Designing a nanobody against a Roadblock/LAMTOR2 domain-containing protein

The target, a Roadblock/LAMTOR2 domain-containing protein: MSELNALAQKLAVLSSREAMDQTGARTISERGSPAPVAAILREVDDTVLERCLAFTCGNATIQIMAAGRRMRGILSVSPKSDTKVIGQVLSREDPDLVQAAAGLLEELCGNAENMTVRSLPPQPFGKGGERGISADGLAELWNVALAEVDTGPKPPMEQFLTVNASAFSSLLHICKGEIVSTEGNFAALQAIWSTQVEAFRKAHKKTMRGEEGAQLICLDSAFDDGNSAALALHEDHVALIAYEAERFGAVQASWQRIFA

The starting binder, a nanobody (VHH): QVQLVESGGGLVQPRGSLRLSCAASGFTLNILFRSWYRQAPGKEREMVSTIITKLGKSNYSDSVKGRFTISRDNAKNTVYLHMNSLKPEDTAVYYCNALDLDESPWGQGTQVTVSS

Structure prediction before any mutation:
């Protein structure tokens, strides 16, 4: 692995693990709405990168391996259960296993007043090539209605990016490991991501923290033209932005307003 | 782990065309960028083209704009570099790269030689 790849890996691990490890539990069902199993399937449908999704319902914890908008299977539960479902990759070729998984989830969280989720790094699970079942497929098999997601208030990261849209010359916005939008010259941001070993050591790095593990890491003079880069982290959101150095004050002020 | 295998290199006449392929295996749904780089003898490796796998947006170096096209086939987990109007200056080993949040694997490279 080249030195450039090593820096990119370190920055990716910093942004991804700190975002994932520092992302607080997020409420996805309150007072039983949406139904806990439907909320679990919504989270699986929103999961592109391989992740371990940890759901908490009262005293129960359920870890589900998800990737590519598919539930691979249930990695573990607490309190411990004797079910053969744990550790098995779900397949349409084993409908009894699929229904047993539904039964386990309903037993543990079906009557939960509240449920939260944390996204954790993936764990070894099953054999390679076993992909599990899509959230849509499970919704059909389990007779769970996937209503449209309630679009409550916009996430703070989306607010931050919106208010600063005129300040950014380039943007890469990643949510749940997937690029969800880009602006401007994204190849230049890709280069920052992959190539900054020596420039990183020379750049003035400032870190601003906010509520719920939010971080803004600024890299002064990240580009040859004197523009700066910033890496913004909050919950499942990662944003890499380029902006004119003169706009730092506006970026900082909006960060503090939204996340402090 | 993502593994990348390039193919399609070879000897071609000036102004000819060639299509390079880069097949990815492993769990590839979290790859952010798929890219082609090249390295000519005595020169540093340089980016030729890149594509955002989810959005399909692409970028090209100035030296290949209008002549090369990057494209993807998500069903086959494969990206292509369609090279047209080839010049002797395009002679190099071509490498594909995938970049995600955690790693940046490279292929072994495929030789493209444009006869002078």
């Amino acid at each position: 692995m080249s030195e450039l790849n090593a820096l990119a890996q370190k920055l990716a691990v910093l942004s991804s693990r700190e975002a994932m490890d520092q992302t607080g539990a997020r409420t996805i069902s309150e007072r039983g709405s949406p139904a806990p199993v439907a909320a679990i399937l919504r989270e699986v449908d929103d999961t592109v990168l391989e992740r371990c999704l940890a759901f908490t319902c009262g005293n129960a914890t359920i870890q589900i391996m998800a990737a590519g908008r598919r539930m691979r299977g249930i990695l573990s539960v607490s309190p411990k259960s004797d079910t053969k479902v744990i550790g098995q990759v779900l397949s349409r070729e084993d409908p009894d296993l699929v229904q047993a998984a539904a039964g386990l989830l309903e037993e543990l969280c079906g009557n939960a007043e509240n449920m939260t989720v944390r996204s954790l790094p993936p764990q070894p699970f099953g054999k390679g090539g076993e992909r599990g079942i899509s959230a849509d497929g499970l919704a059909e098999l389990w007779n769970v209605a996937l209503a449209e997601v309630d679009t409550g208030p916009k996430p703070p990261m989306e607010q931050f990016l919106t208010v600063n849209a005129s300040a950014f010359s380039s943007l890469l916005h990643i949510c749940k490991g997937e690029i969800v939008s880009t602006e401007g010259n994204f190849a230049a941001l890709q280069a920052i991501w992959s190539t900054q070993v020596e420039a990183f050591r020379k750049a003035h790095k400032k870190t601003m923290r906010g509520e719920e593990g939010a971080q803004l890491i600024c890299l002064d003079s990240a580009f040859d033209d004197g523009n700066s880069a910033a890496l913004a982290l909050h919950e499942d959101h990662v944003a890499l932005i380029a902006y004119e150095a003169e706009r730092f004050g506006a970026v900082q002020a909006s960060w503090q307003r939204i996340f402090a | 782990q993502v593994q990348l295998v390039e193919s399609g290199g070879g000897l071609v006449q000036p102004r000819g065309s060639l299509r390079l392929s880069c097949a990815a295996s492993g769990f590839t749904l979290n790859i952010l960028f798929r890219s082609w780089y090249r390295q000519a003898p005595g020169k540093e490796r340089e980016m030729v083209s890149t594509i955002i796998t989810k959005l399909g947006k692409s970028n090209y170096s100035d030296s290949v704009k209008g002549r090369f096209t990057i494209s993807r086939d998500n069903a086959k987990n494969t990206v292509y570099l369609h090279m047209n109007s080839l010049k002797p200056e395009d002679t190099a080993v071509y490498y594909c790269n995938a970049l995600d949040l955690d790693e940046s694997p490279w292929g072994q490279g495929t030789q493209v030689t444009v006869s002078s």

Numbering is sequential along each chain and follows no antibody scheme. Substitutions are always in the binder, which ends at residue 116, so higher numbers belong to the target. Every structure here is predicted, and every binding outcome is inferred from those predictions without any measurement.

The site combines target strands, carrying L172, E178, I179 and T182, with a helical surface carrying F186, A187, Q190, W193 and S194. At the start, the binder's CDR1 rests L32 and F33 against I179, while CDR2 gathers around F186 and forms a salt bridge from K54 to E178. Binder residues S35 and T50 hydrogen-bond to Q190, and CDR3 sets L99 and L101 against W193. Each step modifies the working design, meaning the best one so far.

Step 1. The combination K54R, S58T and L99Q is computed to be favorable and becomes the working design. In CDR2, R54 keeps the positive charge and the salt bridge to target E178, while position 58 still only grazes F186. In CDR3, Q99 trades leucine's packing on W193 and S194 for a hydrogen bond to S194, a natural partner for an amide. The pose shifts, bringing binder L32 against W193 and binder L101 against I174 and H204. This added packing may explain the gain, though no single substitution can be credited.

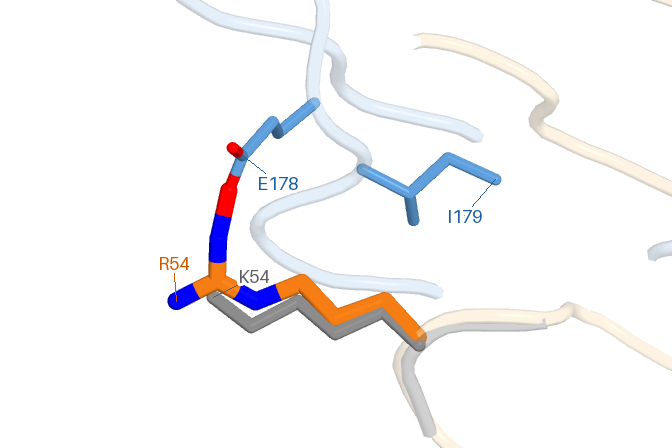
K54R beside target E178 and I179, with the old side chain in gray, the new one in orange and target residues in blue. Throughout, dashed lines are the polar contacts of just the one model drawn; a bond that most other predictions lack is treated as absent in the text.

Step 2. With L55T and Q99E, predicted binding is sharply reduced, and the working design stays. L55 in CDR2 only brushes target I179, whereas Q99 hydrogen-bonds to S194. The variant cannot be placed reliably, so its contacts are unknown. Glutamate has glutamine's shape but adds a charge and lacks its side-chain hydrogen-bond donor, which may suit this neutral patch poorly.

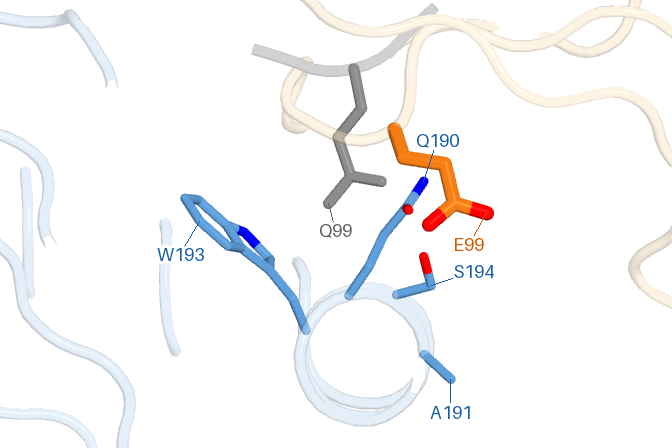
Q99E laid onto the earlier pose, near target Q190, W193 and S194.

Step 3. The pair Q99T and L101H underperforms in silico and is not kept. T99 preserves the hydrogen bond to target S194. H101 still touches I174 and gains a hydrogen bond to the G177 backbone, but gives up leucine's contacts with W193, H204 and V238. As the pose shifts, binder M47 leaves Q190 and binder D102 loses its bond to H204. The new polar contact seems a poor exchange for the lost packing.

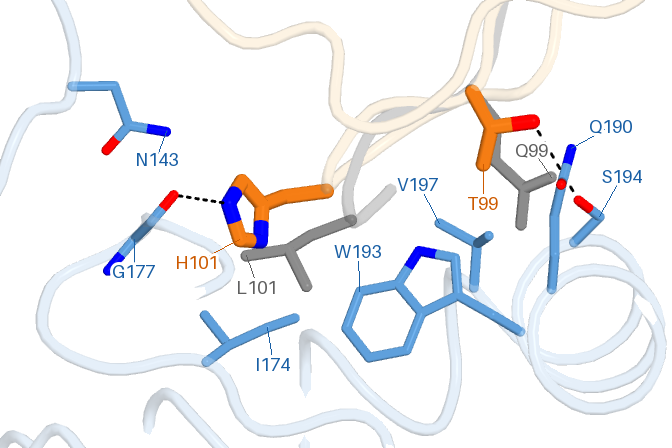
L101H and Q99T with target I174, G177, W193 and S194.

Step 4. Together, L32N and T50Y are far inferior by the score and are discarded. In the working design, L32 lies against target I174, I179 and W193, and T50 touches F186 while hydrogen-bonding to Q190. No dependable pose emerges for the variant. Asparagine would bring a polar amide to a hydrophobic surface, and tyrosine may be too large for threonine's place; either could be responsible.

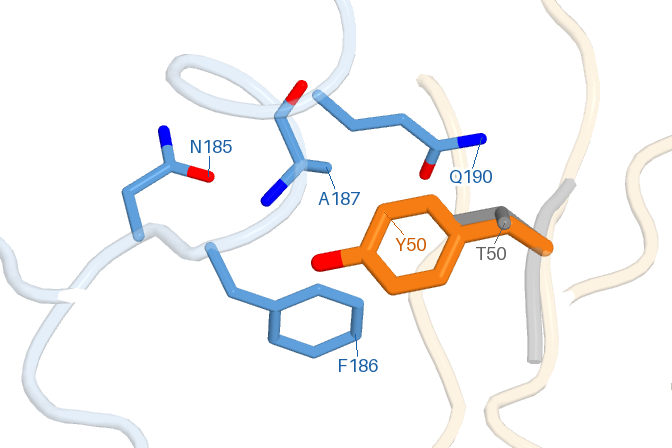
T50Y laid onto the earlier pose, near target F186, A187 and Q190.

Step 5. K57R with L101D is computed to be strongly unfavorable, so neither is retained. Beforehand, K57 hydrogen-bonds to target T182 and leans on F186, while L101 sits among I174, W193, H204 and V238. The variant docks differently: R57 forms a salt bridge with target E18, and D101 scarcely reaches target R70. The cost of burying a carboxylate in leucine's largely nonpolar niche plausibly disfavors the earlier pose.

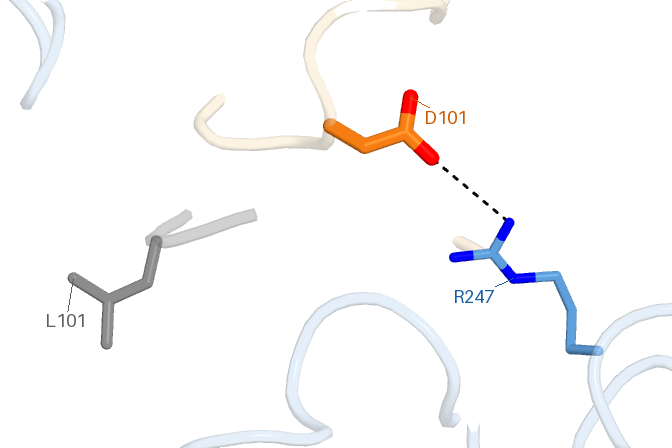
L101D with the old binder laid onto the new pose, showing target R247.

Step 6. Predicted binding falls steeply with S35P and I52L, and the working design stands. S35 normally hydrogen-bonds to target Q190, and I52 fits against I179 and F186. The variant's placement is uncertain. Proline removes the hydroxyl and constrains the backbone, while leucine stays hydrophobic but branches differently, so a lost bond, a distorted backbone or a poorer fit could each contribute.

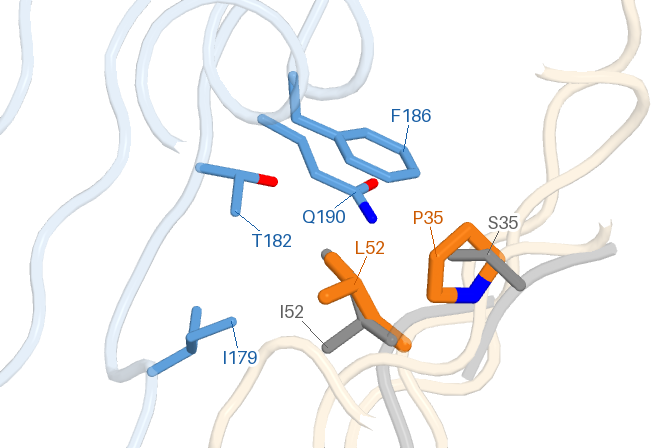
I52L and S35P laid onto the earlier pose, with target I179, F186 and Q190.

Step 7. A variant carrying R54S, Q99E and L101M greatly underperforms in silico and is dropped. It has no trustworthy pose to compare with the old contacts. Serine cannot reproduce the salt bridge from R54 to target E178, glutamate would put a charge beside S194, and methionine would bring a more flexible chain to the I174 and W193 patch. These effects cannot be separated here.

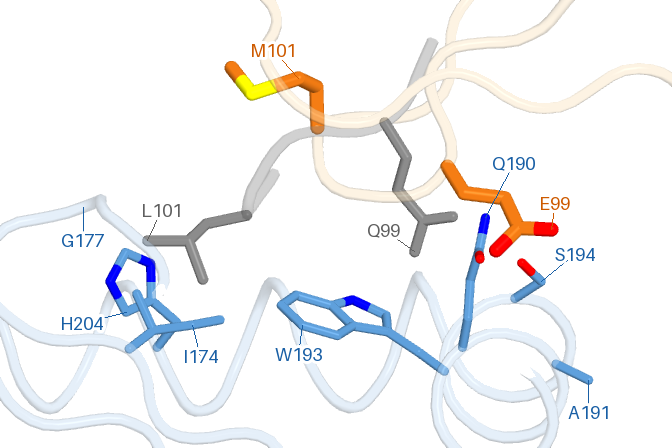
L101M and Q99E laid onto the earlier pose, with target I174, W193, S194 and H204.

Step 8. R54N, K57P and L101M are much inferior by the score and are not carried forward. The prediction does not settle on a binding mode. In CDR2, asparagine removes the charge that pairs with target E178, and proline removes the amine that bonds to T182 while restricting the backbone. Those changes could suffice, so little can be concluded about methionine in place of L101 against W193.

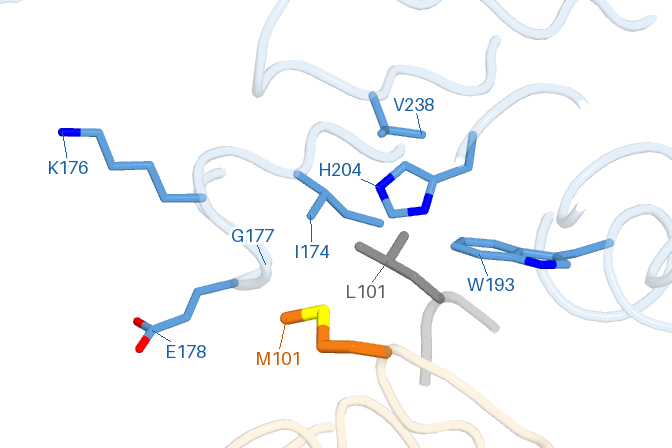
L101M laid onto the earlier pose, among target I174, W193, H204 and V238.

Step 9. Combining R54S and Q99E is computed to be highly unfavorable, leaving the working design in place. Again there is no reliable pose. This is step 7 with L101 intact, so methionine is not needed for that loss. Both substitutions make the binder more negative, one removing the partner of target E178 and the other charging the partner of S194, but their shares remain unknown.

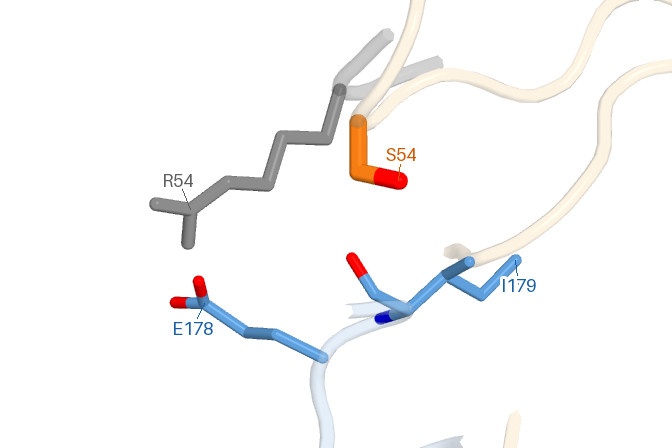
R54S laid onto the earlier pose, beside target E178 and I179.

Step 10. With L32T, I52Y and D102N, predicted binding is greatly reduced, and the variant is set aside. Its contacts cannot be read with confidence. Threonine offers less hydrophobic surface than L32 presents to target I174, I179 and W193, and tyrosine may crowd the space I52 fills by I179 and F186. In CDR3, D102 lies against R201 and hydrogen-bonds to H204, so neutralizing it may forfeit an attraction to the arginine.

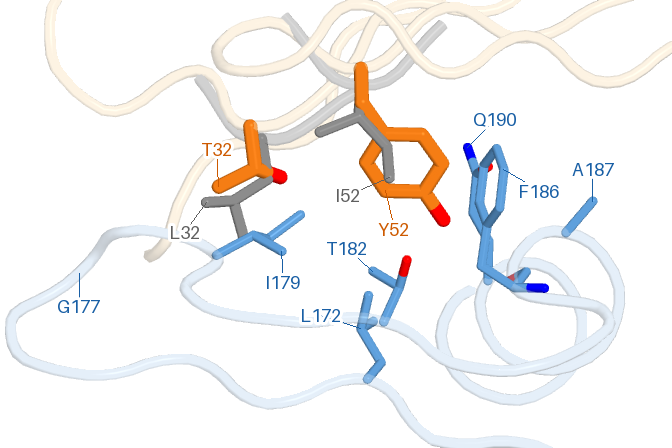
I52Y and L32T laid onto the earlier pose, with target L172, I179, T182 and F186.

Step 11. The CDR3 substitutions Q99N, L101M and D102E underperform by a wide margin in silico and are rejected. Each preserves chemical class, yet the variant finds no convincing pose. Asparagine shortens the reach toward target S194, methionine reshapes the surface offered to I174 and W193, and glutamate lengthens the side chain facing R201 and H204. This loop appears to depend on geometry as well as chemistry.

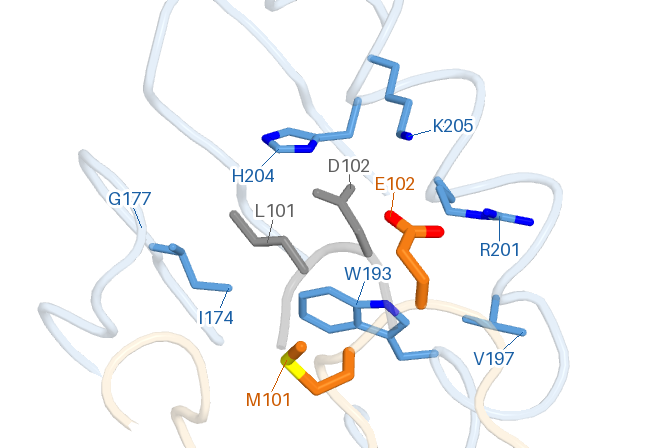
D102E and L101M laid onto the earlier pose, with target I174, W193, R201 and H204.

Step 12. L32Q plus S35A is far inferior by the score, and the design from step 1 remains. No pose is secure enough to interpret. Glutamine would put a polar group where L32 meets target I174, I179 and W193, and alanine deletes the hydroxyl that bonds to Q190. The result agrees with earlier steps at both positions, although it isolates neither.

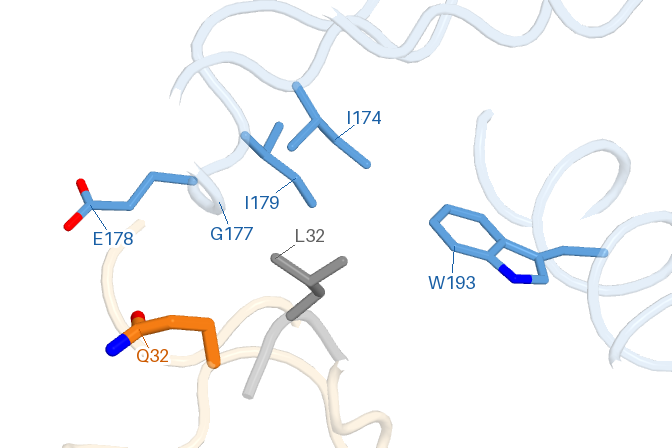
L32Q laid onto the earlier pose, near target I174, I179 and W193.

Step 13. Predicted binding is improved by K57H and D100N, and both enter the working design. H57 replaces lysine's hydrogen bond to target T182 with packing on that residue and stays against F186, a reasonable neighbor for a flat ring. N100, like the aspartate before it, only skims W193. Elsewhere, binder N30 gains packing and a hydrogen bond with E178, while binder Q99 loses its bond to S194, and binder M47 and D102 lose packing on Q190 and R201, respectively. These mixed changes do not clearly explain the gain.

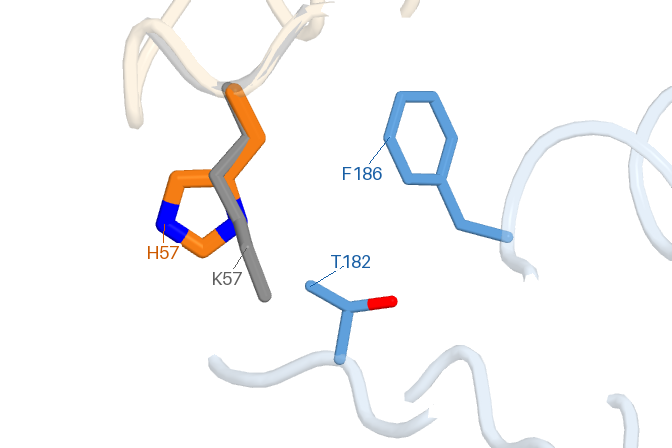
K57H beside target T182 and F186.

Step 14. L101W and D102Y are computed to be unfavorable relative to the new working design and are not adopted. W101 retains leucine's contacts with target I174, W193 and H204 and adds V238. Y102 keeps the backbone hydrogen bond to R201 and packs against it, but loses the bond to H204. Binder Q99 regains its bond to S194, while binder L32 loses I174. The larger rings thus add contacts, but perhaps displace more useful ones.

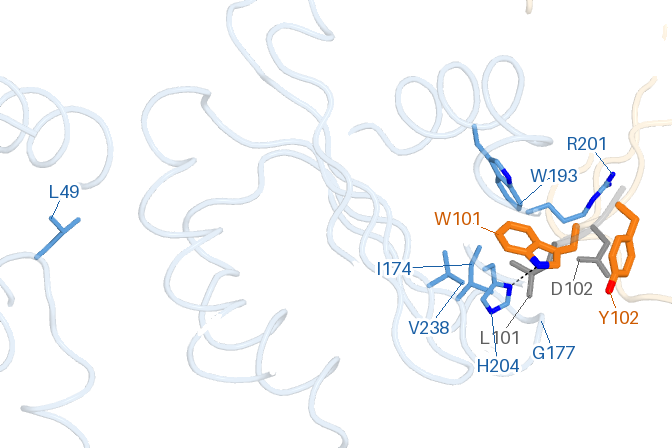
L101W and D102Y with target I174, W193, R201, H204 and V238.

Step 15. The variant with L32R and E103G underperforms severely in silico and is abandoned. It cannot be positioned with confidence. L32 rests on target I174, E178, I179 and W193; although E178 might attract arginine, the rest of that surface is ill suited to a charge. E103 in CDR3 makes only glancing contact with R201, but glycine could loosen the loop.

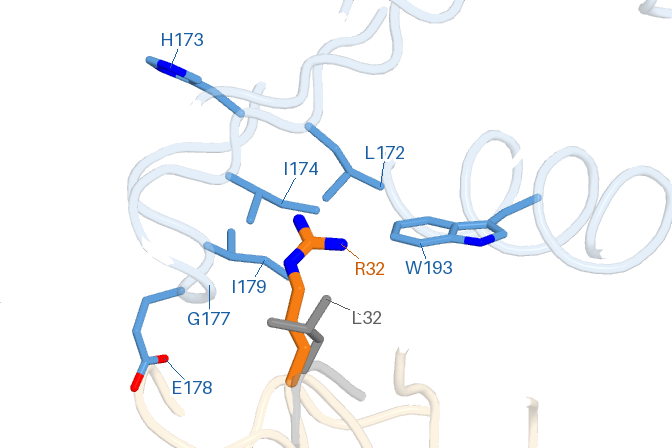
L32R laid onto the earlier pose, among target I174, E178, I179 and W193.

Step 16. With L55K and N100D, predicted binding is heavily reduced, and the working design is retained. L55 lies just within reach of target I179 and T182, and N100 of W193, so these faint contacts do not explain why the variant lacks a credible pose. Earlier working designs tolerate D100, which casts suspicion on the new lysine, although aspartate may behave differently alongside binder H57.

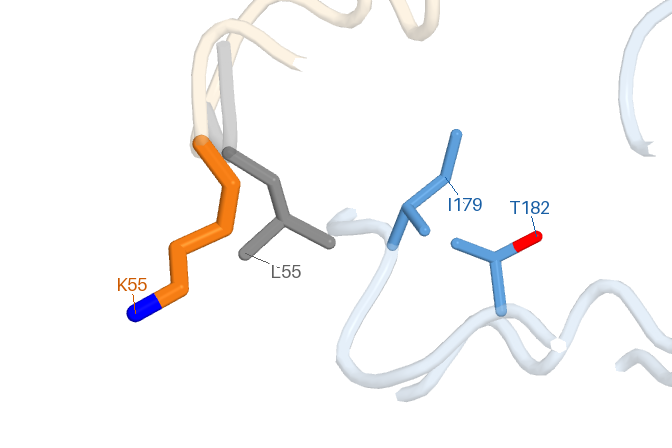
L55K laid onto the earlier pose, near target I179 and T182.

The best design overall comes from step 13. It carries K54R, K57H, S58T, L99Q and D100N, has a confidently predicted interface, and far outperforms the start in silico.

Its sequence: QVQLVESGGGLVQPRGSLRLSCAASGFTLNILFRSWYRQAPGKEREMVSTIITRLGHTNYSDSVKGRFTISRDNAKNTVYLHMNSLKPEDTAVYYCNAQNLDESPWGQGTQVTVSS

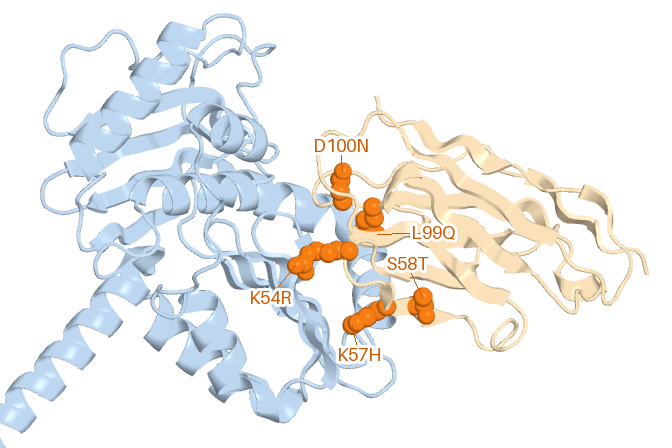
The final complex, with the target in pale blue, the binder in pale orange and side chains that differ from the start as orange spheres.

The predictions favor a binder that covers the target's hydrophobic surface with well-fitted nonpolar side chains: L32 on I174, I179 and W193, F33 on L172, I179, F186 and W193, I52 on I179 and F186, and L101 on I174, W193 and H204. Around this core, they favor small hydroxyl residues at binder positions 35 and 50 for Q190, an amide at 30 and a positive side chain at 54 for E178, and aspartate at 102 for R201 and H204. In the final model, binder R54 packs against E178 and hydrogen-bonds to the I179 backbone, while the ring of binder H57 covers T182 and F186.

The predictions disfavor variants with polar or charged residues at binder positions 32 or 101, glutamate at 99, proline at 35 or 57, or large aromatic rings at 50, 52, 101 or 102. Both variants replacing binder L55 also fare poorly despite its marginal contact. Because every step changes several residues, these preferences are inferences from combinations, best supported where the pattern recurs, as with keeping leucine at 32 and 101.